# Fitting a nanobody to the strand face of a thioesterase-like protein

The nanobody covered a patch of β-strands and neighbouring loops where charged side chains surrounded an exposed phenylalanine. That surface belonged to a fluoroacetyl-CoA-specific thioesterase-like domain-containing protein from Eubacteriales.

Target: MLETGIRGEAKEVVSESNSAQAMKSGELKVYATPSMIALMEQAAYKSVAAELEEGKGTVGTLMNVSHISATPLGMEVTAKSELVEIDRKRLVFKVEAFDERGRIGEGTHERFMIDNEKFQEKANNK

Starting nanobody: EVQLVESGGGTVQPGGSLRLSCEVSGTDFSKASAGWDRQAPGKQRELVATIGSFGFTVYADSVKGRFAISRDKDKNTVYLEMNNLKPEDTAVYYCDVLYVPRGSFEGERSWGQGTQVTVSS

Folding the sequences together gives this model.
Amino acid sequence: MLETGIRGEAKEVVSESNSAQAMKSGELKVYATPSMIALMEQAAYKSVAAELEEGKGTVGTLMNVSHISATPLGMEVTAKSELVEIDRKRLVFKVEAFDERGRIGEGTHERFMIDNEKFQEKANNK
Amino acid sequence: EVQLVESGGGTVQPGGSLRLSCEVSGTDFSKASAGWDRQAPGKQRELVATIGSFGFTVYADSVKGRFAISRDKDKNTVYLEMNNLKPEDTAVYYCDVLYVPRGSFEGERSWGQGTQVTVSS
Repeated sequence: MLETGIRGEAKEVVSESNSAQAMKSGELKVYATPSMIALMEQAAYKSVAAELEEGKGTVGTLMNVSHISATPLGMEVTAKSELVEIDRKRLVFKVEAFDERGRIGEGTHERFMIDNEKFQEKANNK
Repeated sequence: EVQLVESGGGTVQPGGSLRLSCEVSGTDFSKASAGWDRQAPGKQRELVATIGSFGFTVYADSVKGRFAISRDKDKNTVYLEMNNLKPEDTAVYYCDVLYVPRGSFEGERSWGQGTQVTVSS
């Protein structure tokens, strides 16, 4: 049942491949902001996937987060999400991310429910 | 000025329980993250548990399922419930808090002076 309060989690280890340097979002070998954002999205979208009808999914529509602490290579990062609002097809999540020393980012994320096949076909025929 | 006052430490037998408390003042506690670290003699300080402003929690693998962090925003207090204590949990436990306002990067983490937990066989 799709309902508010659903929580999600995703983890990864910081490496050169998800660093700011590799993601081309900065020059340093620290965890990239876009990588943190992607991990937060992963936590959120997977948390509701089982509650949707077959063939339905979500797409991200807004990410409003801060990244307030740098994480070096080799540390594990955990993203957490909670579904806090459902408005028809619009889903709103609270998201936070943590490394091994504490919180590194927080904010809100919105997703929109879609039909996977129709959405993909429309995108391909743009 | 941020102040953190820890309490609840002590000596217990293996399998016992303790509840640590940390009262926080001088910061916007409702928007801060809070947590507990520990340091055993001859070892590096390690994160035990963290709780974010939205209530999400993260634990060290060594304490998962045995420890529970919580917070009371009305009392500006963070708690650590420690159950099924083991000799390897013996350490000084430090409370911490961090608030970084929007538009800033990395404030200084504030720490308490520590409270001793001893699990003796």

All structures and binding effects here are a model's estimates, presumably sensible but never measured. Numbering is sequential along each chain and follows no antibody scheme.

Initially, CDR2 lay across the strands, with F54 against target K94 and E96, and F56 against a patch including target K80, E82 and F98. CDR1 met target R103, framework D37 formed a salt bridge with target R101, and CDR3 reached target I68.

## 1. S33A/F105R/G107A

S33A/F105R/G107A came out behind the starting design in the prediction. Binder A33 still rested on target R103, but R105 gave up most of the phenylalanine's packing against target I68 and S69. Binder A107 gained packing and a backbone hydrogen bond with I68 while binder E106 lost its own bond there, suggesting that CDR3 had merely swapped anchors.

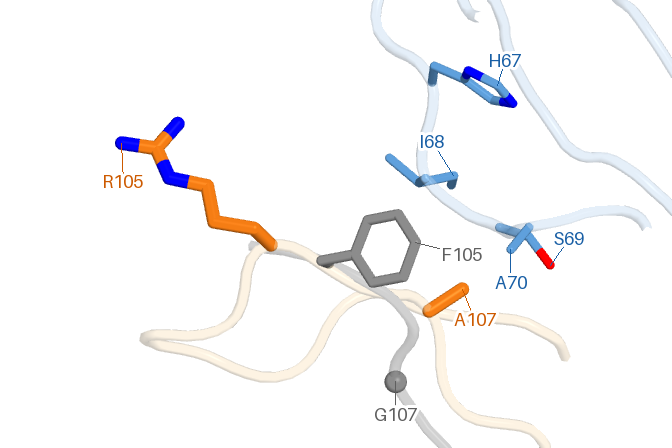
F105R/G107A beside target H67, I68, S69 and A70, with old side chains gray, new ones orange and target residues blue. In every panel, a dashed line is a polar contact in that particular model; the text follows the consensus of the predictions, so the two can differ.

## 2. S33A/L98N

S33A/L98N was expected to help and became the current lead. In CDR3, L98 had only grazed target R103, whereas N98 hydrogen-bonded to it through its backbone. Binder A33 packed on R103 as serine had. A polar neighbour plausibly suited the arginine better, though neither change was tested alone.

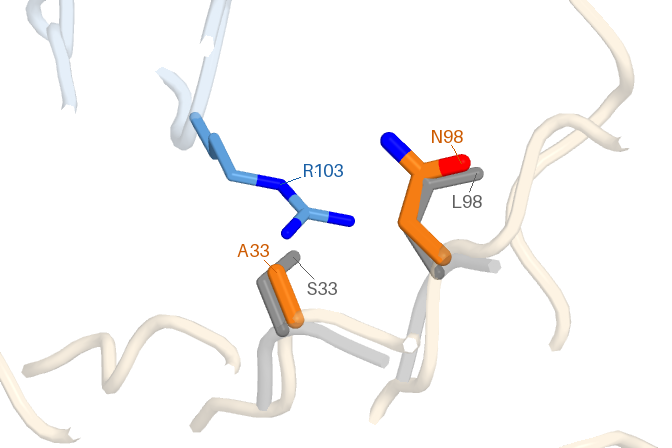
S33A/L98N around target R103.

## 3. G52V/F54G/F56Y

The prediction put G52V/F54G/F56Y far behind the current lead. No reliable pose emerged. Glycine removed the CDR2 ring that had covered target K94 to E96, and valine may have crowded the space beside target E96 and F98.

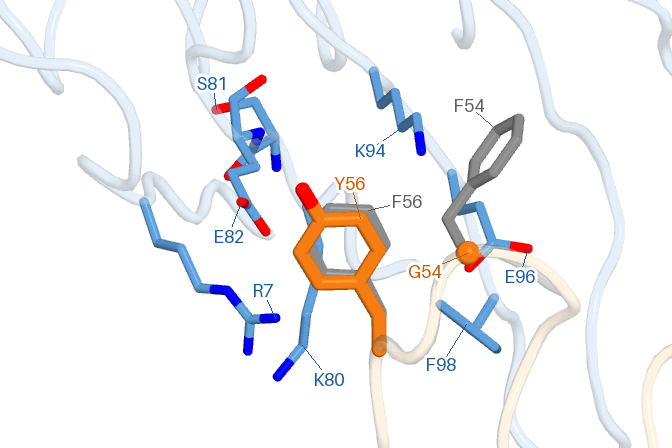
F56Y/F54G laid onto the earlier pose, near target K80, K94, E96 and F98.

## 4. S53A/F56Y/T57V

S53A/F56Y/T57V was expected to hurt badly, and its placement was uncertain. Binder S53 had hydrogen-bonded to target R103 and E106 through a hydroxyl that alanine lacks. Tyrosine also added a hydroxyl to the ring at 56, where there may have been little room.

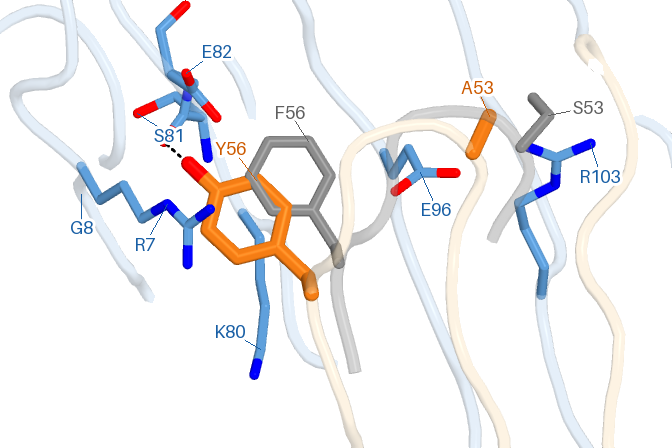
F56Y/S53A near target R7, K80, E96 and R103.

## 5. F56H/V58L/R109W

F56H/V58L/R109W also fell far behind in the prediction, without a dependable pose. Binder F56 and V58 had both leaned on target F98, while R109 had bonded to the backbone of target R101. A smaller, more polar histidine may have replaced phenylalanine poorly, but its share of the loss was unclear.

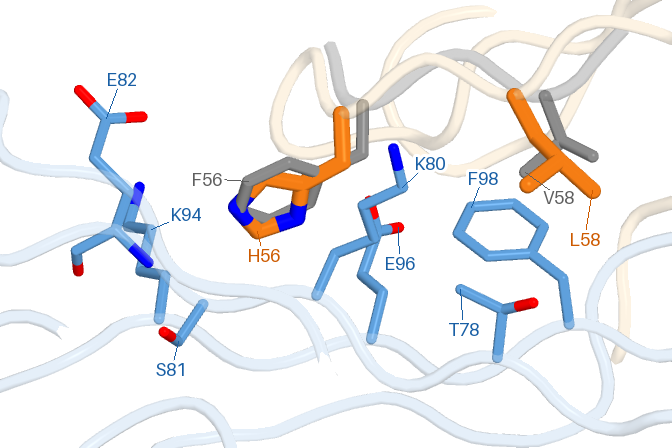
F56H/V58L near target K80, E82, E96 and F98.

## 6. T50Y/G55M/T57D

With T50Y/G55M/T57D, predicted binding suffered heavily, and the model could not place the nanobody convincingly. Binder T50 had sat against target F98, where tyrosine was perhaps too bulky. T57 had held target K80 through its backbone, so an acidic side chain did not guarantee a salt bridge.

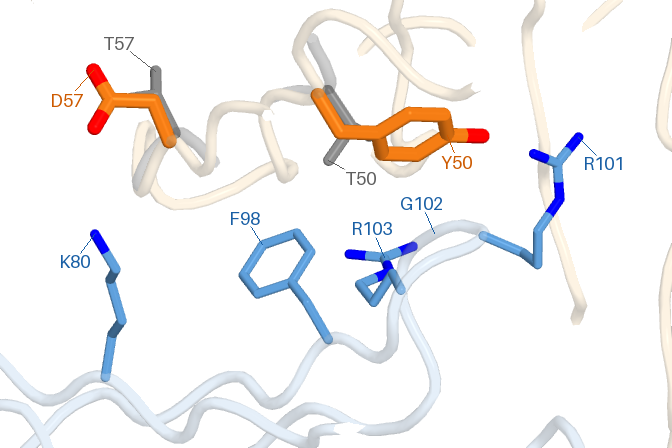
T50Y/T57D near target K80, F98, R101 and R103.

## 7. T50I/G55D/E106R

T50I/G55D/E106R trailed by a wide margin in the prediction, with no trustworthy pose. Aspartate at binder position 55 could have repelled nearby target E96. In CDR3, arginine reversed the charge of a residue that had touched target S69 and bonded to the backbone of target A70.

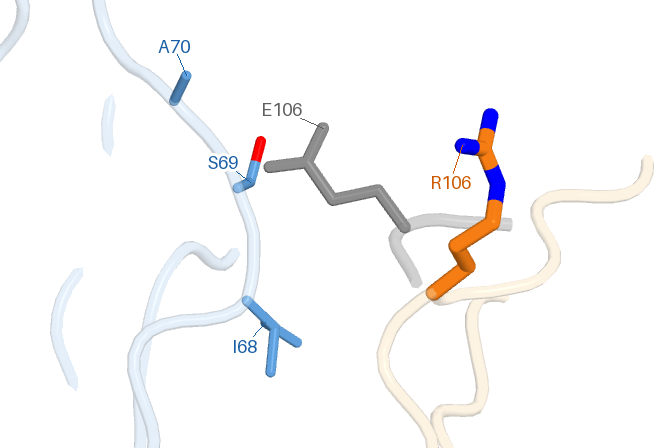
Binder E106R laid onto the earlier pose, beside target I68, S69 and A70.

## 8. A33Y/F54H/R109T

A33Y/F54H/R109T was expected to hurt severely and left the binding mode unresolved. Tyrosine may have overfilled the spot where binder A33 met target R103, while histidine probably matched F54's packing along the strands poorly.

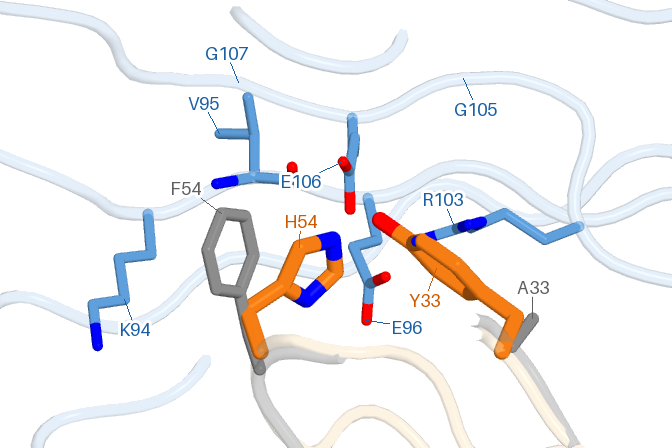
F54H/A33Y laid onto the earlier pose, near target K94, E96, R103 and E106.

## 9. S53Y/F56W

S53Y/F56W came out far behind in the prediction. Binder Y53 kept the backbone bond to target E96 but lost serine's bonds to target R103 and E106. W56, though larger, no longer reached target R7 or K94. Binder K31 and T57 lost their backbone bonds to the target too, suggesting that the bigger rings had shifted the loops.

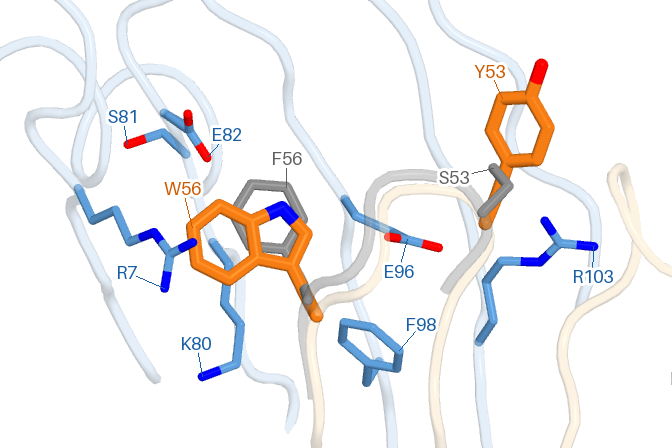
F56W/S53Y near target R7, K80, E96, F98 and R103.

## 10. T50A/F56L

T50A/F56L was expected to hurt. Binder A50 still touched target F98, but L56 lost contact with target E82, K94 and F98. Hydrophobicity alone apparently did not replace the reach of a flat ring.

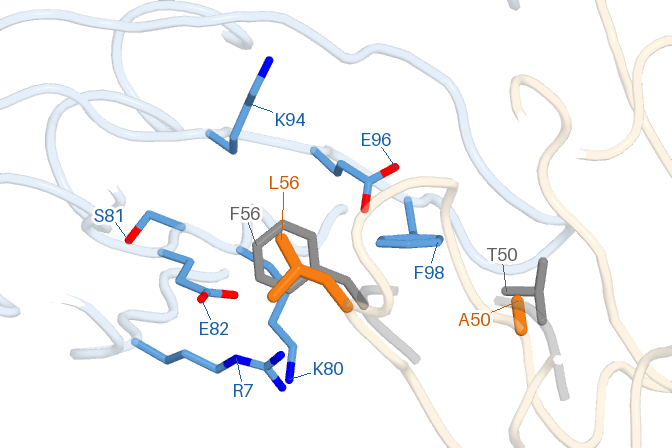
F56L/T50A near target K80, E82, K94 and F98.

## 11. F54Y/T57P

The prediction placed F54Y/T57P behind the current lead. Binder Y54 gained a hydrogen bond to target E106, but S53 lost its bond to that glutamate, and the ring left target G107. Binder P57 kept the backbone bond to target K80. The new hydroxyl seemed only to displace an existing partner.

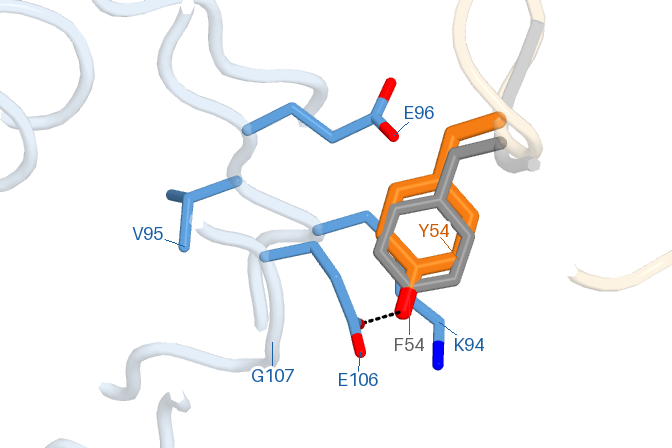
F54Y beside target K94, V95, E96, E106 and G107.

## 12. A34L/S104G/E106L

A34L/S104G/E106L came out ahead in the prediction and joined S33A/L98N in the current lead. Binder L106 packed against target I68, a natural hydrophobic partner, replacing glutamate's contacts with target S69 and A70. Binder G107 gained a backbone-to-backbone bond with I68, and N98 gained a bond to the backbone of target R103. Positions 34 and 104 had no steady target contact before or after, so any contribution was probably indirect.

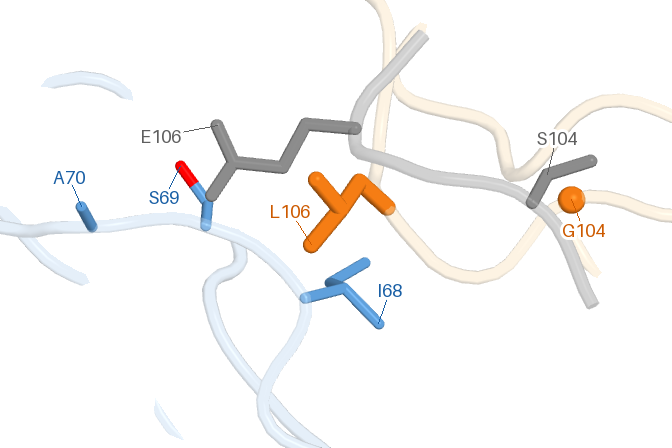
Binder E106L/S104G beside target I68, S69 and A70.

## 13. T57L/Y99R/L106P

T57L/Y99R/L106P was expected to hurt relative to the new lead. Binder L57 kept its backbone bond to target K80, and R99 only brushed target R103, as tyrosine had. P106 largely let go of target I68, and binder D37 lost its salt bridge to target R101. Those losses apparently outweighed new contacts from binder R45, S53 and F105.

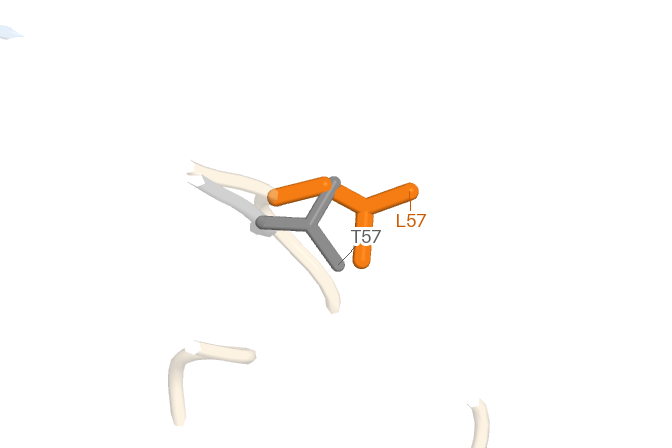
T57L, with no target residue close enough to draw.

## 14. G52L/F56L/V100L

G52L/F56L/V100L landed far behind in the prediction, with no settled pose. Candidate 10 had retained a pose with F56L, so suspicion also fell on the added bulk at binder position 52, beside target E96 and F98, or at 100, against target I68.

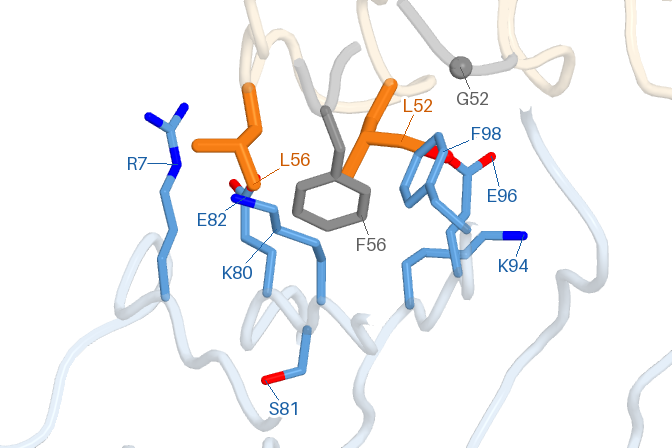
F56L/G52L near target K80, E82, E96 and F98.

## 15. F54N/F56Y/R109D

F54N/F56Y/R109D was expected to hurt greatly. Without a credible pose the cause remained open, but small, polar asparagine was unlikely to reproduce F54's broad contact with the target strands.

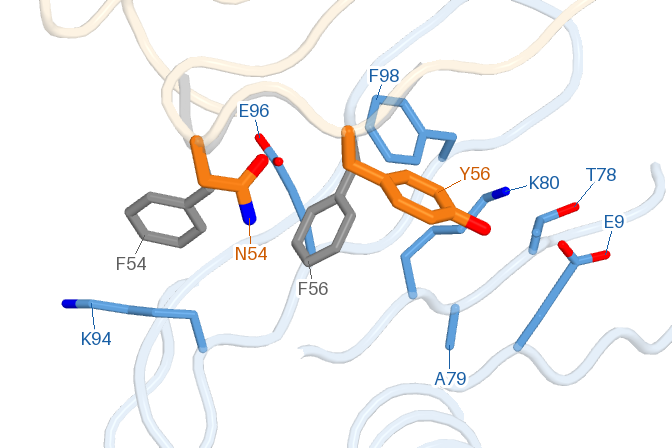
F56Y/F54N laid onto the earlier pose, near target K80, K94, E96 and F98.

## 16. G52S/F56Y

G52S/F56Y dropped far behind in the prediction. Even these small CDR2 additions left the placement uncertain, hinting at a tight fit over target E96 and F98. Every candidate carrying F56Y had fared this way, although none carried it alone.

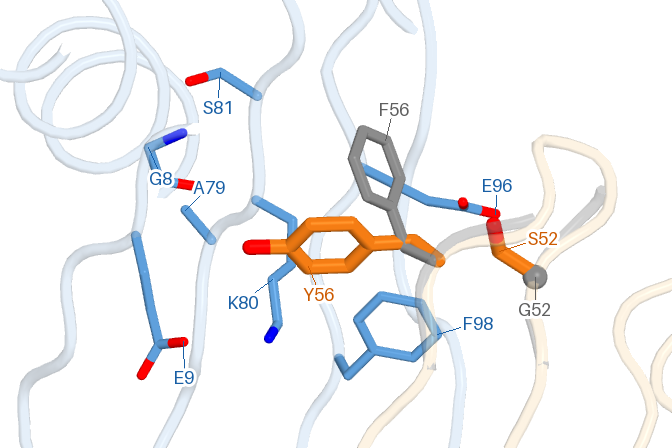
F56Y/G52S laid onto the earlier pose, near target K80, S81, E96 and F98.

## 17. G52A/F54T/L106H

For G52A/F54T/L106H, the expected harm was large, and no reliable pose emerged. The changes enlarged the glycine beside target F98, removed the ring covering target K94 to E96, and gave target I68 a more polar partner. Any of these could have contributed.

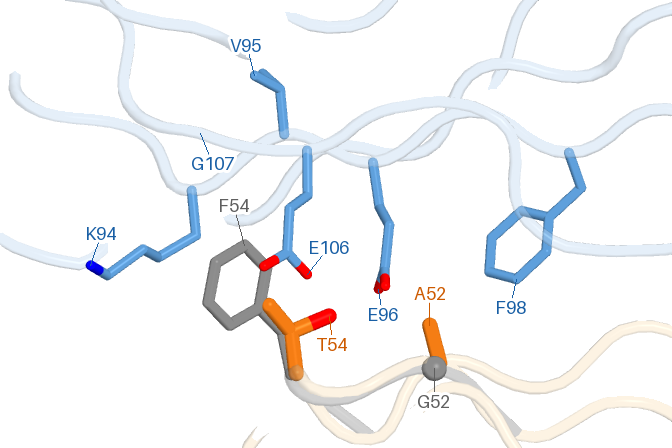
F54T/G52A laid onto the earlier pose, near target K94, E96, F98 and E106.

## 18. F105R/G107A/R109V

F105R/G107A/R109V was expected to help and was carried forward. Binder A107 kept the backbone bond to target I68 and added packing. V109 gave up a bond to the backbone of target R101 but removed a positive charge near that arginine. Binder N98 gained a further bond to target R103.

F105R/G107A had also appeared in candidate 1, which fell behind. This time F105 was already only skimming I68 and position 107 already held the backbone bond, so there was plausibly less to lose. R109V could also have made the difference.

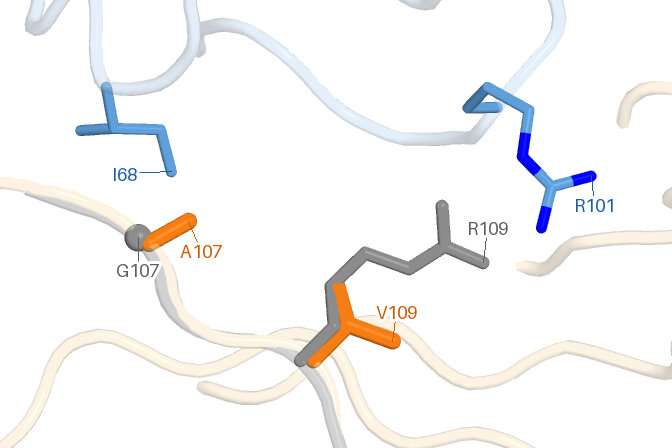
Binder G107A/R109V beside target I68 and R101.

## What the predictions favor

Candidate 18 was the overall best, far ahead of the start in the prediction. It carried S33A/A34L/L98N/S104G/F105R/E106L/G107A/R109V.

Final nanobody: EVQLVESGGGTVQPGGSLRLSCEVSGTDFSKAALGWDRQAPGKQRELVATIGSFGFTVYADSVKGRFAISRDKDKNTVYLEMNNLKPEDTAVYYCDVNYVPRGGRLAEVSWGQGTQVTVSS

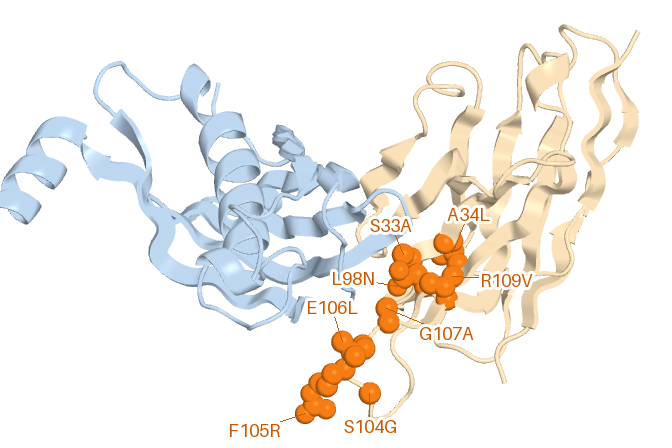
The final complex, with the target pale blue, the binder pale orange and side chains that differ from the start as orange spheres.

On the strands, the predictions favor the original CDR2: phenylalanines at 54 and 56 for broad packing, S53 for hydrogen bonds to target E96 and E106, and modest side chains at 50 and 58 against target F98. Every candidate that changed this loop fell behind, though always with several changes at once.

Around the target's arginines, they favor a small residue at 33 and asparagine at 98 for R103, with acidic D37 and a neutral residue at 109 for R101. At target I68, they favor hydrophobic V100, L106 and A107, supported by a backbone hydrogen bond from 107.

They argue against enlarging binder G52, S53 or G55, resizing or adding polarity to the CDR2 phenylalanines, and giving up the I68 packing or the D37 salt bridge.